# Mutating a minibinder against a carboxymuconolactone decarboxylase-like protein

The target was a carboxymuconolactone decarboxylase-like domain-containing protein from leotiomyceta.

Target sequence: MMYTPEYSTHTMRLNTEVLNLPGLEPSVTEVAILVTQGHFTGSFGGFLTYGRSRVAAKKGLLTKDQMQKITIGVKPEGLGDKENVTFDLAMKLVKGGEPLEQALWERANSILGRDQTLHVIQLVAFYSLQGITLNAGIIGTPEGESLWGF

Starting binder sequence: MEAFREFQRKLAEAYDEDNVKEMVEVAKDFVEEHLPSSQEEADRLVEILEEIGLNEDNDDEIFELLLQAVAQMVVREQLLNGDSPRRRRRRRR

Every structure and outcome described here came from computation, and none was measured.

## p.Arg9Asp, p.Glu41Gln, p.Glu64Phe and p.Met73Pro

With the starting design as the parent sequence, the prediction for this mutant was far worse binding. Binder Glu64, on helix 4, had formed a salt bridge with target Arg52 and a hydrogen bond with target Tyr127. Phenylalanine packed more widely but supplied neither bond. Proline, which lacks a backbone amide hydrogen, may also have strained helix 4, so the blame could not be placed on one mutation.

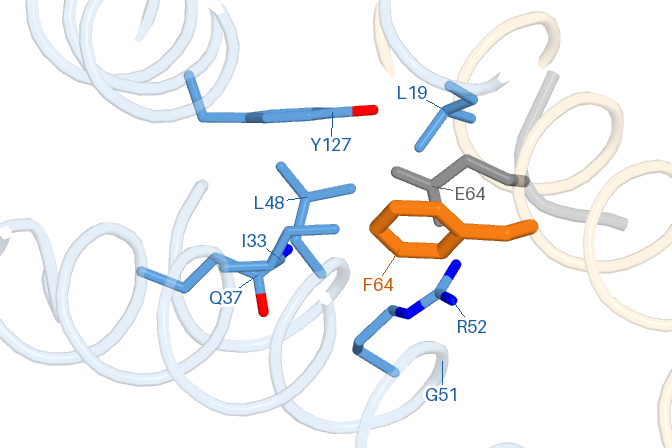
Binder p.Glu64Phe, with the old side chain gray, the new one orange and target residues including Leu19, Arg52 and Tyr127 blue. In every panel, a dashed line is a polar contact in that particular model; the discussion ignores those that don't recur across predictions.

## p.Phe63Trp, p.Gln68Asn, p.Ala69His and p.Arg76Met

Relative to the parent sequence, these helix 4 mutations raised the predicted affinity. Binder Trp63 lay against target Tyr50 and donated a hydrogen bond to the backbone of target Gly51, which phenylalanine could not do. Binder His69 reached further than alanine, touching target Thr11 and hydrogen bonding to target Asn15. Binder Asn68 kept the bond to target Gln130, and binder Met76 stayed against target Tyr3. The added polar contacts plausibly helped, and all four mutations were carried forward.

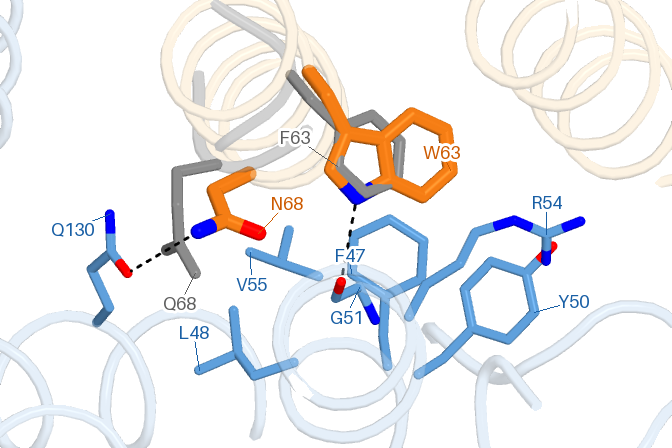
Binder p.Gln68Asn and p.Phe63Trp with target Tyr50, Gly51, Arg54 and Gln130.

## p.Glu40Asp and p.Leu67Phe

Set against the parent sequence, this mutant was about equal in modelled binding and was not kept. Shortening binder Glu40 removed its contact with target Pro5. Binder Phe67 retained leucine's packing against target Phe47 and Tyr50 and added target Gly51, suggesting room for a ring but little reward for it.

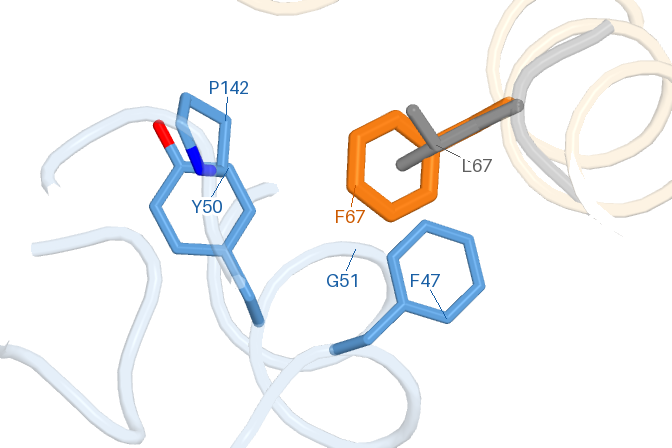
Binder p.Leu67Phe with target Phe47, Tyr50 and Gly51.

## p.Glu41Asp, p.Ile48Leu, p.Glu51Asn and p.Val75Lys

Versus the parent sequence, predicted binding was far weaker. On helix 3, binder Asn51 lost glutamate's salt bridge to target Arg13, and binder Leu48 no longer rested on that arginine. On helix 4, valine had fitted against target Leu134, Ala136, Gly137 and Ile139. Lysine brought a charge to this nonpolar patch, a likely further cost.

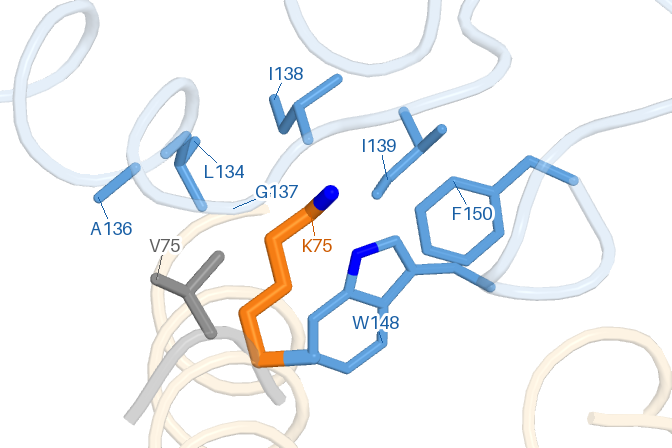
Binder p.Val75Lys with target Leu134, Ala136, Ile138 and Ile139.

## p.Phe4Leu, p.Pro36Lys, p.Arg44Thr and p.Arg86Tyr

This mutant was predicted to hold the target about as tightly as the parent sequence, which was retained. Binder Thr44 exchanged arginine's salt bridge to target Glu6 and hydrogen bond to target Thr9 for packing against target Thr9 and Met12. Binder Leu4 lost touch with target Ile139, while binder Tyr86 hydrogen bonded to the backbone of target Ala136. These changes may have been minor or may have cancelled out.

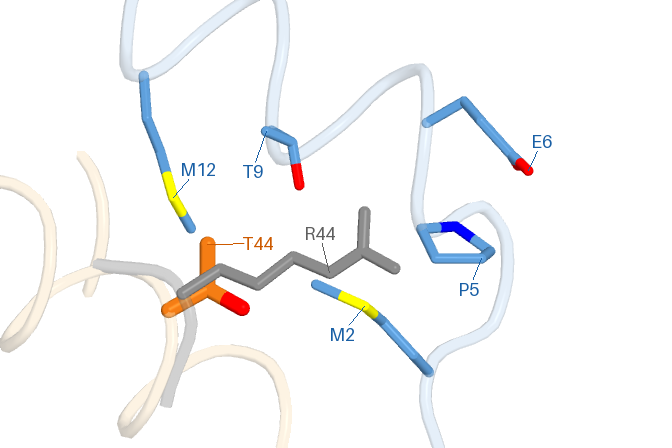
Binder p.Arg44Thr with target Glu6, Thr9 and Met12.

## p.Glu64Asn and p.His69Phe

With the parent sequence as reference, computed binding came out far worse. Binder Asn64 touched target Val55 but gave up glutamate's bonds to target Asn15, Arg52 and Tyr127. Binder Phe69 could not reproduce histidine's hydrogen bond to target Asn15. The binder also shifted on the target, suggesting that these polar contacts had helped to position it.

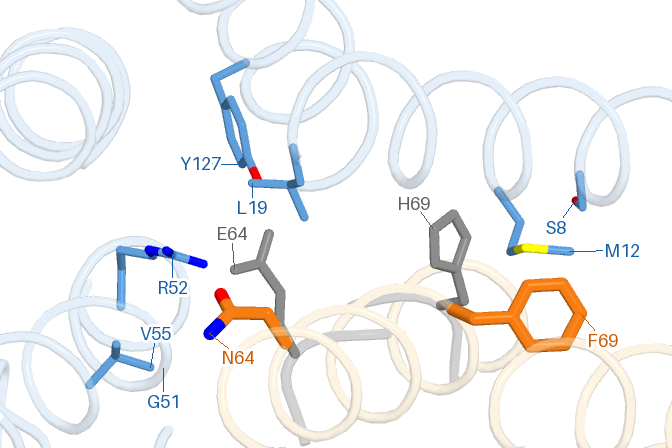
Binder p.Glu64Asn and p.His69Phe with target Met12, Arg52, Val55 and Tyr127.

## p.Met1Ser, p.Ile48Phe, p.Glu64Gly and p.Gln78Glu

These mutations lowered the expected affinity relative to the parent sequence. Binder Gly64 had no side chain to bond with target Arg52 or Tyr127, and glycine also tends to loosen helices. Binder Glu78 lacked the donor that glutamine had offered to the backbone of target Ile138. Binder Phe48 gained contact with target Thr16, apparently too little to compensate.

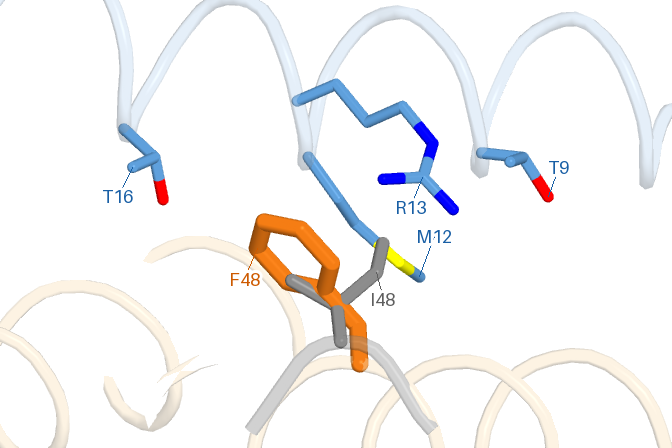
Binder p.Ile48Phe with target Met12, Arg13 and Thr16.

## p.Glu41Val, p.Arg44Gln, p.Ala71Phe and p.Leu80Glu

When this mutant was compared with the parent sequence, its predicted binding was essentially indistinguishable, and it was set aside. Binder Phe71 extended alanine's contact with target Phe47 to target Leu48 and Leu134, but binder Leu67 lost its own contact with target Phe47, perhaps offsetting the gain. Binder Gln44 only grazed target Thr9, again suggesting that arginine's bonds were dispensable.

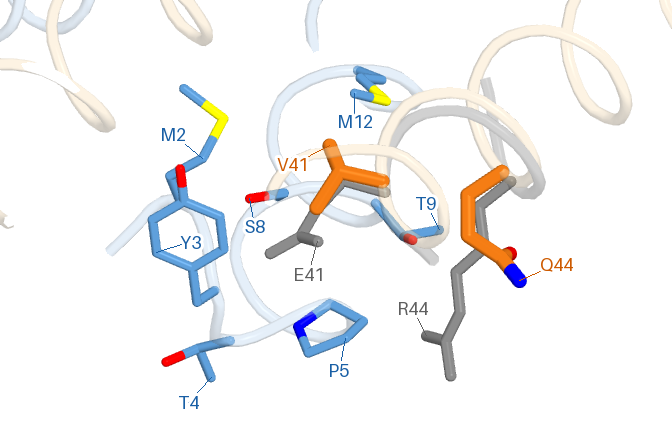
Binder p.Glu41Val and p.Arg44Gln with target Pro5, Ser8 and Thr9.

## p.Glu40Arg, p.Glu51Asp, p.Glu64Ile and p.Leu80Ile

Against the parent sequence, modelled binding was weaker. Binder Ile64 lay against target Leu19, Arg52 and Val55 but could not pair with the arginine's charge. Binder Asp51 remained acidic yet lost the salt bridge to target Arg13, probably because it was one carbon shorter than glutamate. Either loss could have contributed.

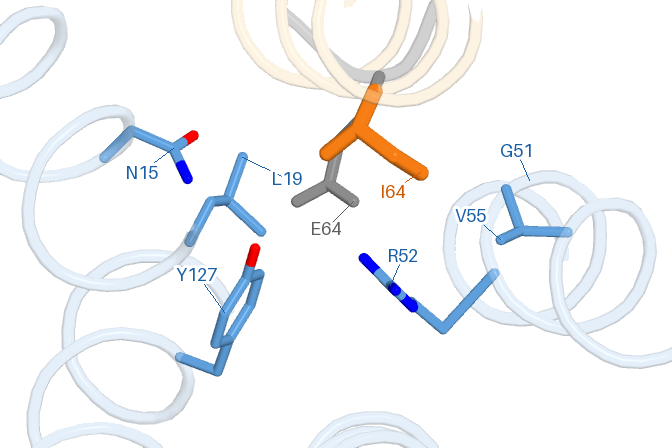
Binder p.Glu64Ile with target Leu19, Arg52, Val55 and Tyr127.

## p.Phe4Tyr, p.Ser38Thr, p.Arg44Lys and p.Leu45Met

The complex with this mutant was predicted to be less tight than that with the parent sequence. Binder Tyr4 and Ala71 both lost contact with target Phe47. Binder Lys44 touched target Pro5 instead of bonding to target Glu6 and Thr9, while binder Met45 stayed on target Met12. Since other replacements of binder Arg44 had been tolerated, poorer packing around target Phe47 was a plausible cause.

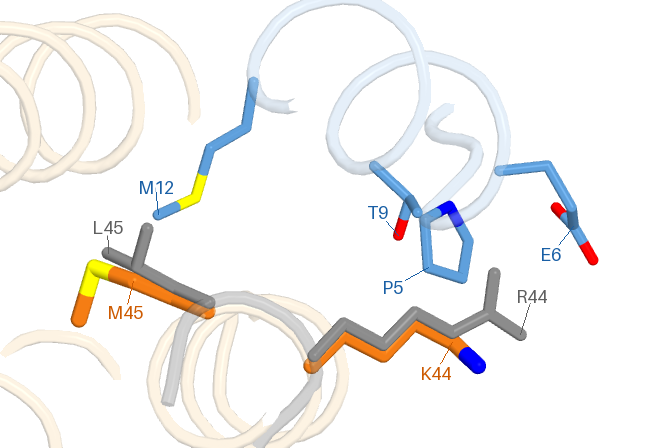
Binder p.Arg44Lys and p.Leu45Met with target Pro5, Glu6, Thr9 and Met12.

## p.Asn19Asp and p.Arg44Val

For this pair, the prediction against the parent sequence was better binding. Binder Val44 rested on target Thr9 in place of arginine's salt bridge and hydrogen bond. Binder position 19, in a loop, had no lasting target contact before or after. The contacts did not explain the gain, and both mutations were carried forward.

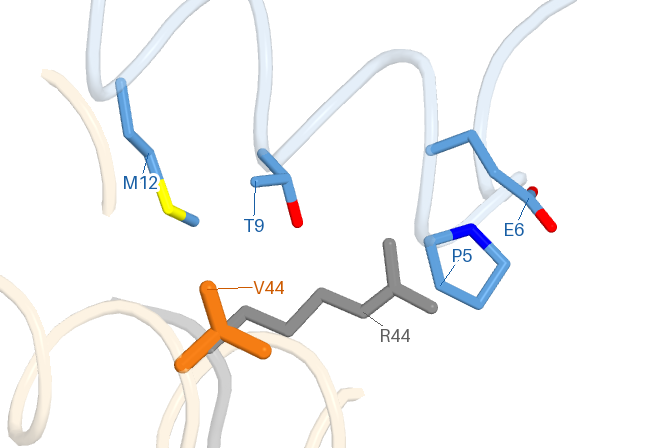
Binder p.Arg44Val with target Glu6, Thr9 and Met12.

## p.Glu17Ala, p.Glu41Gln, p.Glu61Ile and p.Glu64Asp

Taken together, these mutations raised the computed affinity above that of the parent sequence. Binder Asp64 preserved the bonds to target Arg52 and Tyr127 and regained one to target Asn15. Binder Ile61 traded hydrogen bonds with target Thr16 and Asn20 for nonpolar contact with target Leu19. Binder Gln41 kept its bond to target Ser8 and added packing against target Met2 and Pro5, while binder position 17 stayed out of contact. Extra packing with the salt bridge intact may have accounted for the gain. All four mutations entered the parent sequence.

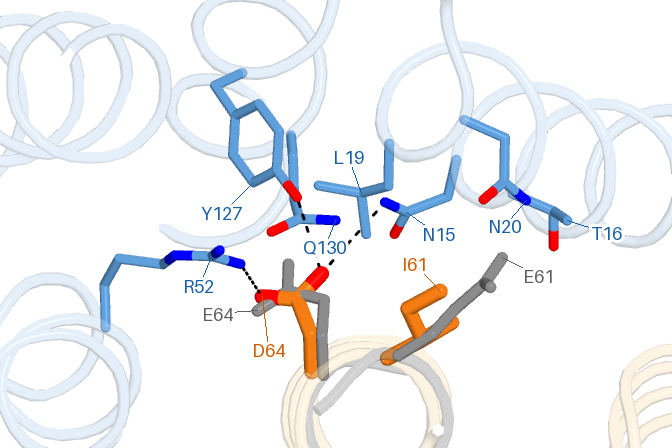
Binder p.Glu64Asp and p.Glu61Ile with target Asn15, Leu19, Arg52 and Tyr127.

## p.Asp16Tyr, p.Glu51Trp, p.Leu67Val and p.Arg86Val

Set beside the parent sequence, this mutant was far inferior in predicted binding. The aromatic residues at binder positions 16 and 51 removed salt bridges to target Arg54 and Arg13, respectively. Binder Val67 touched target Leu48 in place of Tyr50, and binder Val86 no longer reached target Ile138. The lost charge pairs were a likely cause, though neither was tested alone.

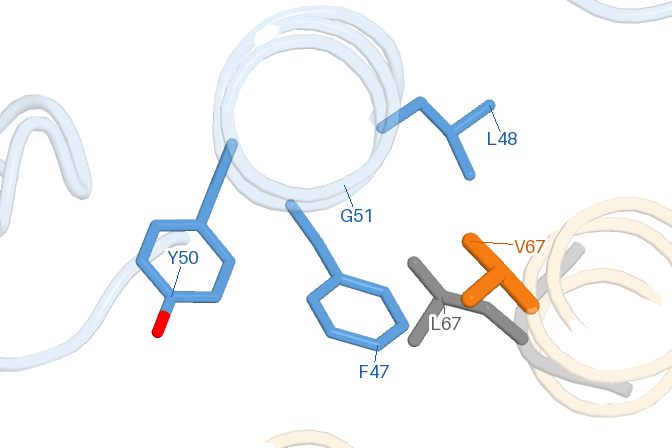
Binder p.Leu67Val with target Phe47, Leu48 and Tyr50.

## p.Gln8Ser, p.Ser38Ile, p.Glu56Pro and p.Trp63Tyr

Versus the parent sequence, expected binding was weaker. Binder Tyr63, although still aromatic, lost tryptophan's contact with target Tyr50 and its bond to the backbone of target Gly51. On helix 1, binder Ser8 seemed too short to replace glutamine, which had touched target Phe47 and Pro142 and hydrogen bonded to the backbone of target Gly140.

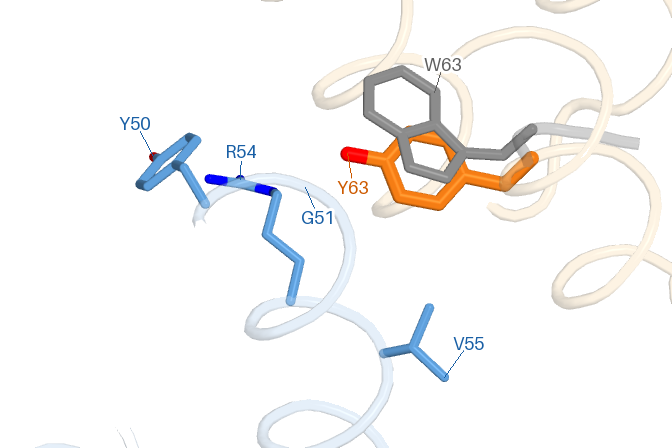
Binder p.Trp63Tyr with target Tyr50, Gly51, Arg54 and Val55.

## p.Tyr15Gln and p.Asp64Val

This mutant was predicted to bind the target less tightly than the parent sequence did. Binder Gln15 hydrogen bonded to target Arg54 but gave up tyrosine's broad packing across target Arg54, Val55 and Lys58. Binder Val64 still touched target Arg52 but made none of aspartate's polar bonds, consistent with a preference for an acid there.

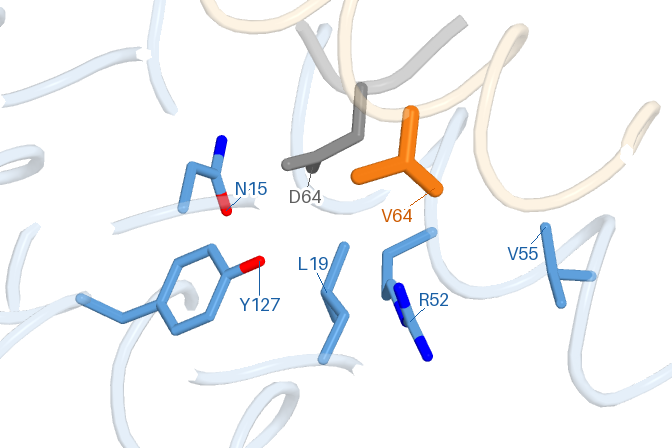
Binder p.Asp64Val with target Asn15, Arg52 and Tyr127.

## The resulting design and what the predictions favored

The best design combined p.Glu17Ala, p.Asn19Asp, p.Glu41Gln, p.Arg44Val, p.Glu61Ile, p.Phe63Trp, p.Glu64Asp, p.Gln68Asn, p.Ala69His and p.Arg76Met. Its predicted binding was far better than that of the starting design, and its interface was modelled with confidence.

Final binder sequence: MEAFREFQRKLAEAYDADDVKEMVEVAKDFVEEHLPSSQEQADVLVEILEEIGLNEDNDDIIWDLLLNHVAQMVVMEQLLNGDSPRRRRRRRR

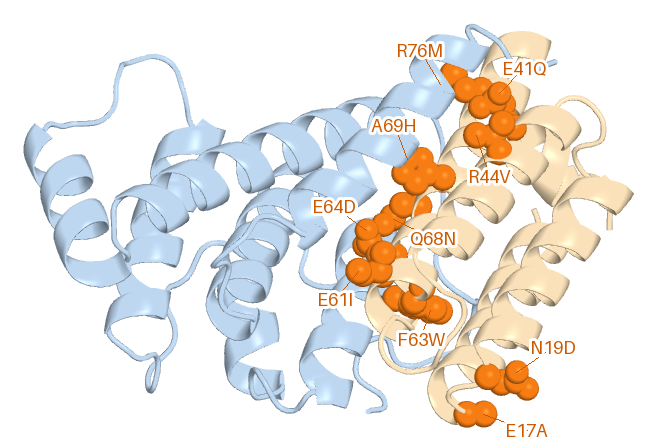
The whole final complex, with the target pale blue, the binder pale orange and side chains that differ from the start as orange spheres.

Because mutations always came in groups, the preferences at single positions remained inferences. Binder helix 4 carried much of the interface, and the predictions most consistently favored aspartate or glutamate at position 64, facing target Arg52 and Tyr127. They also favored rings able to hydrogen bond, as in binder Trp63 and His69, and nonpolar side chains at binder positions 61, 67 and 75, against target Leu19, Phe47 and Leu134, respectively.

On helices 1 and 3, the favored designs kept binder Phe4 and Gln8 against target Phe47, binder Tyr15 and Asp16 against target Arg54, and binder Glu51 paired with target Arg13. Binder position 44 needed no charge. The predictions argued against trading the acids at binder positions 16, 51 and 64 for neutral residues, shortening binder Gln8 or Glu51, charging binder position 75, or putting proline into helix 4.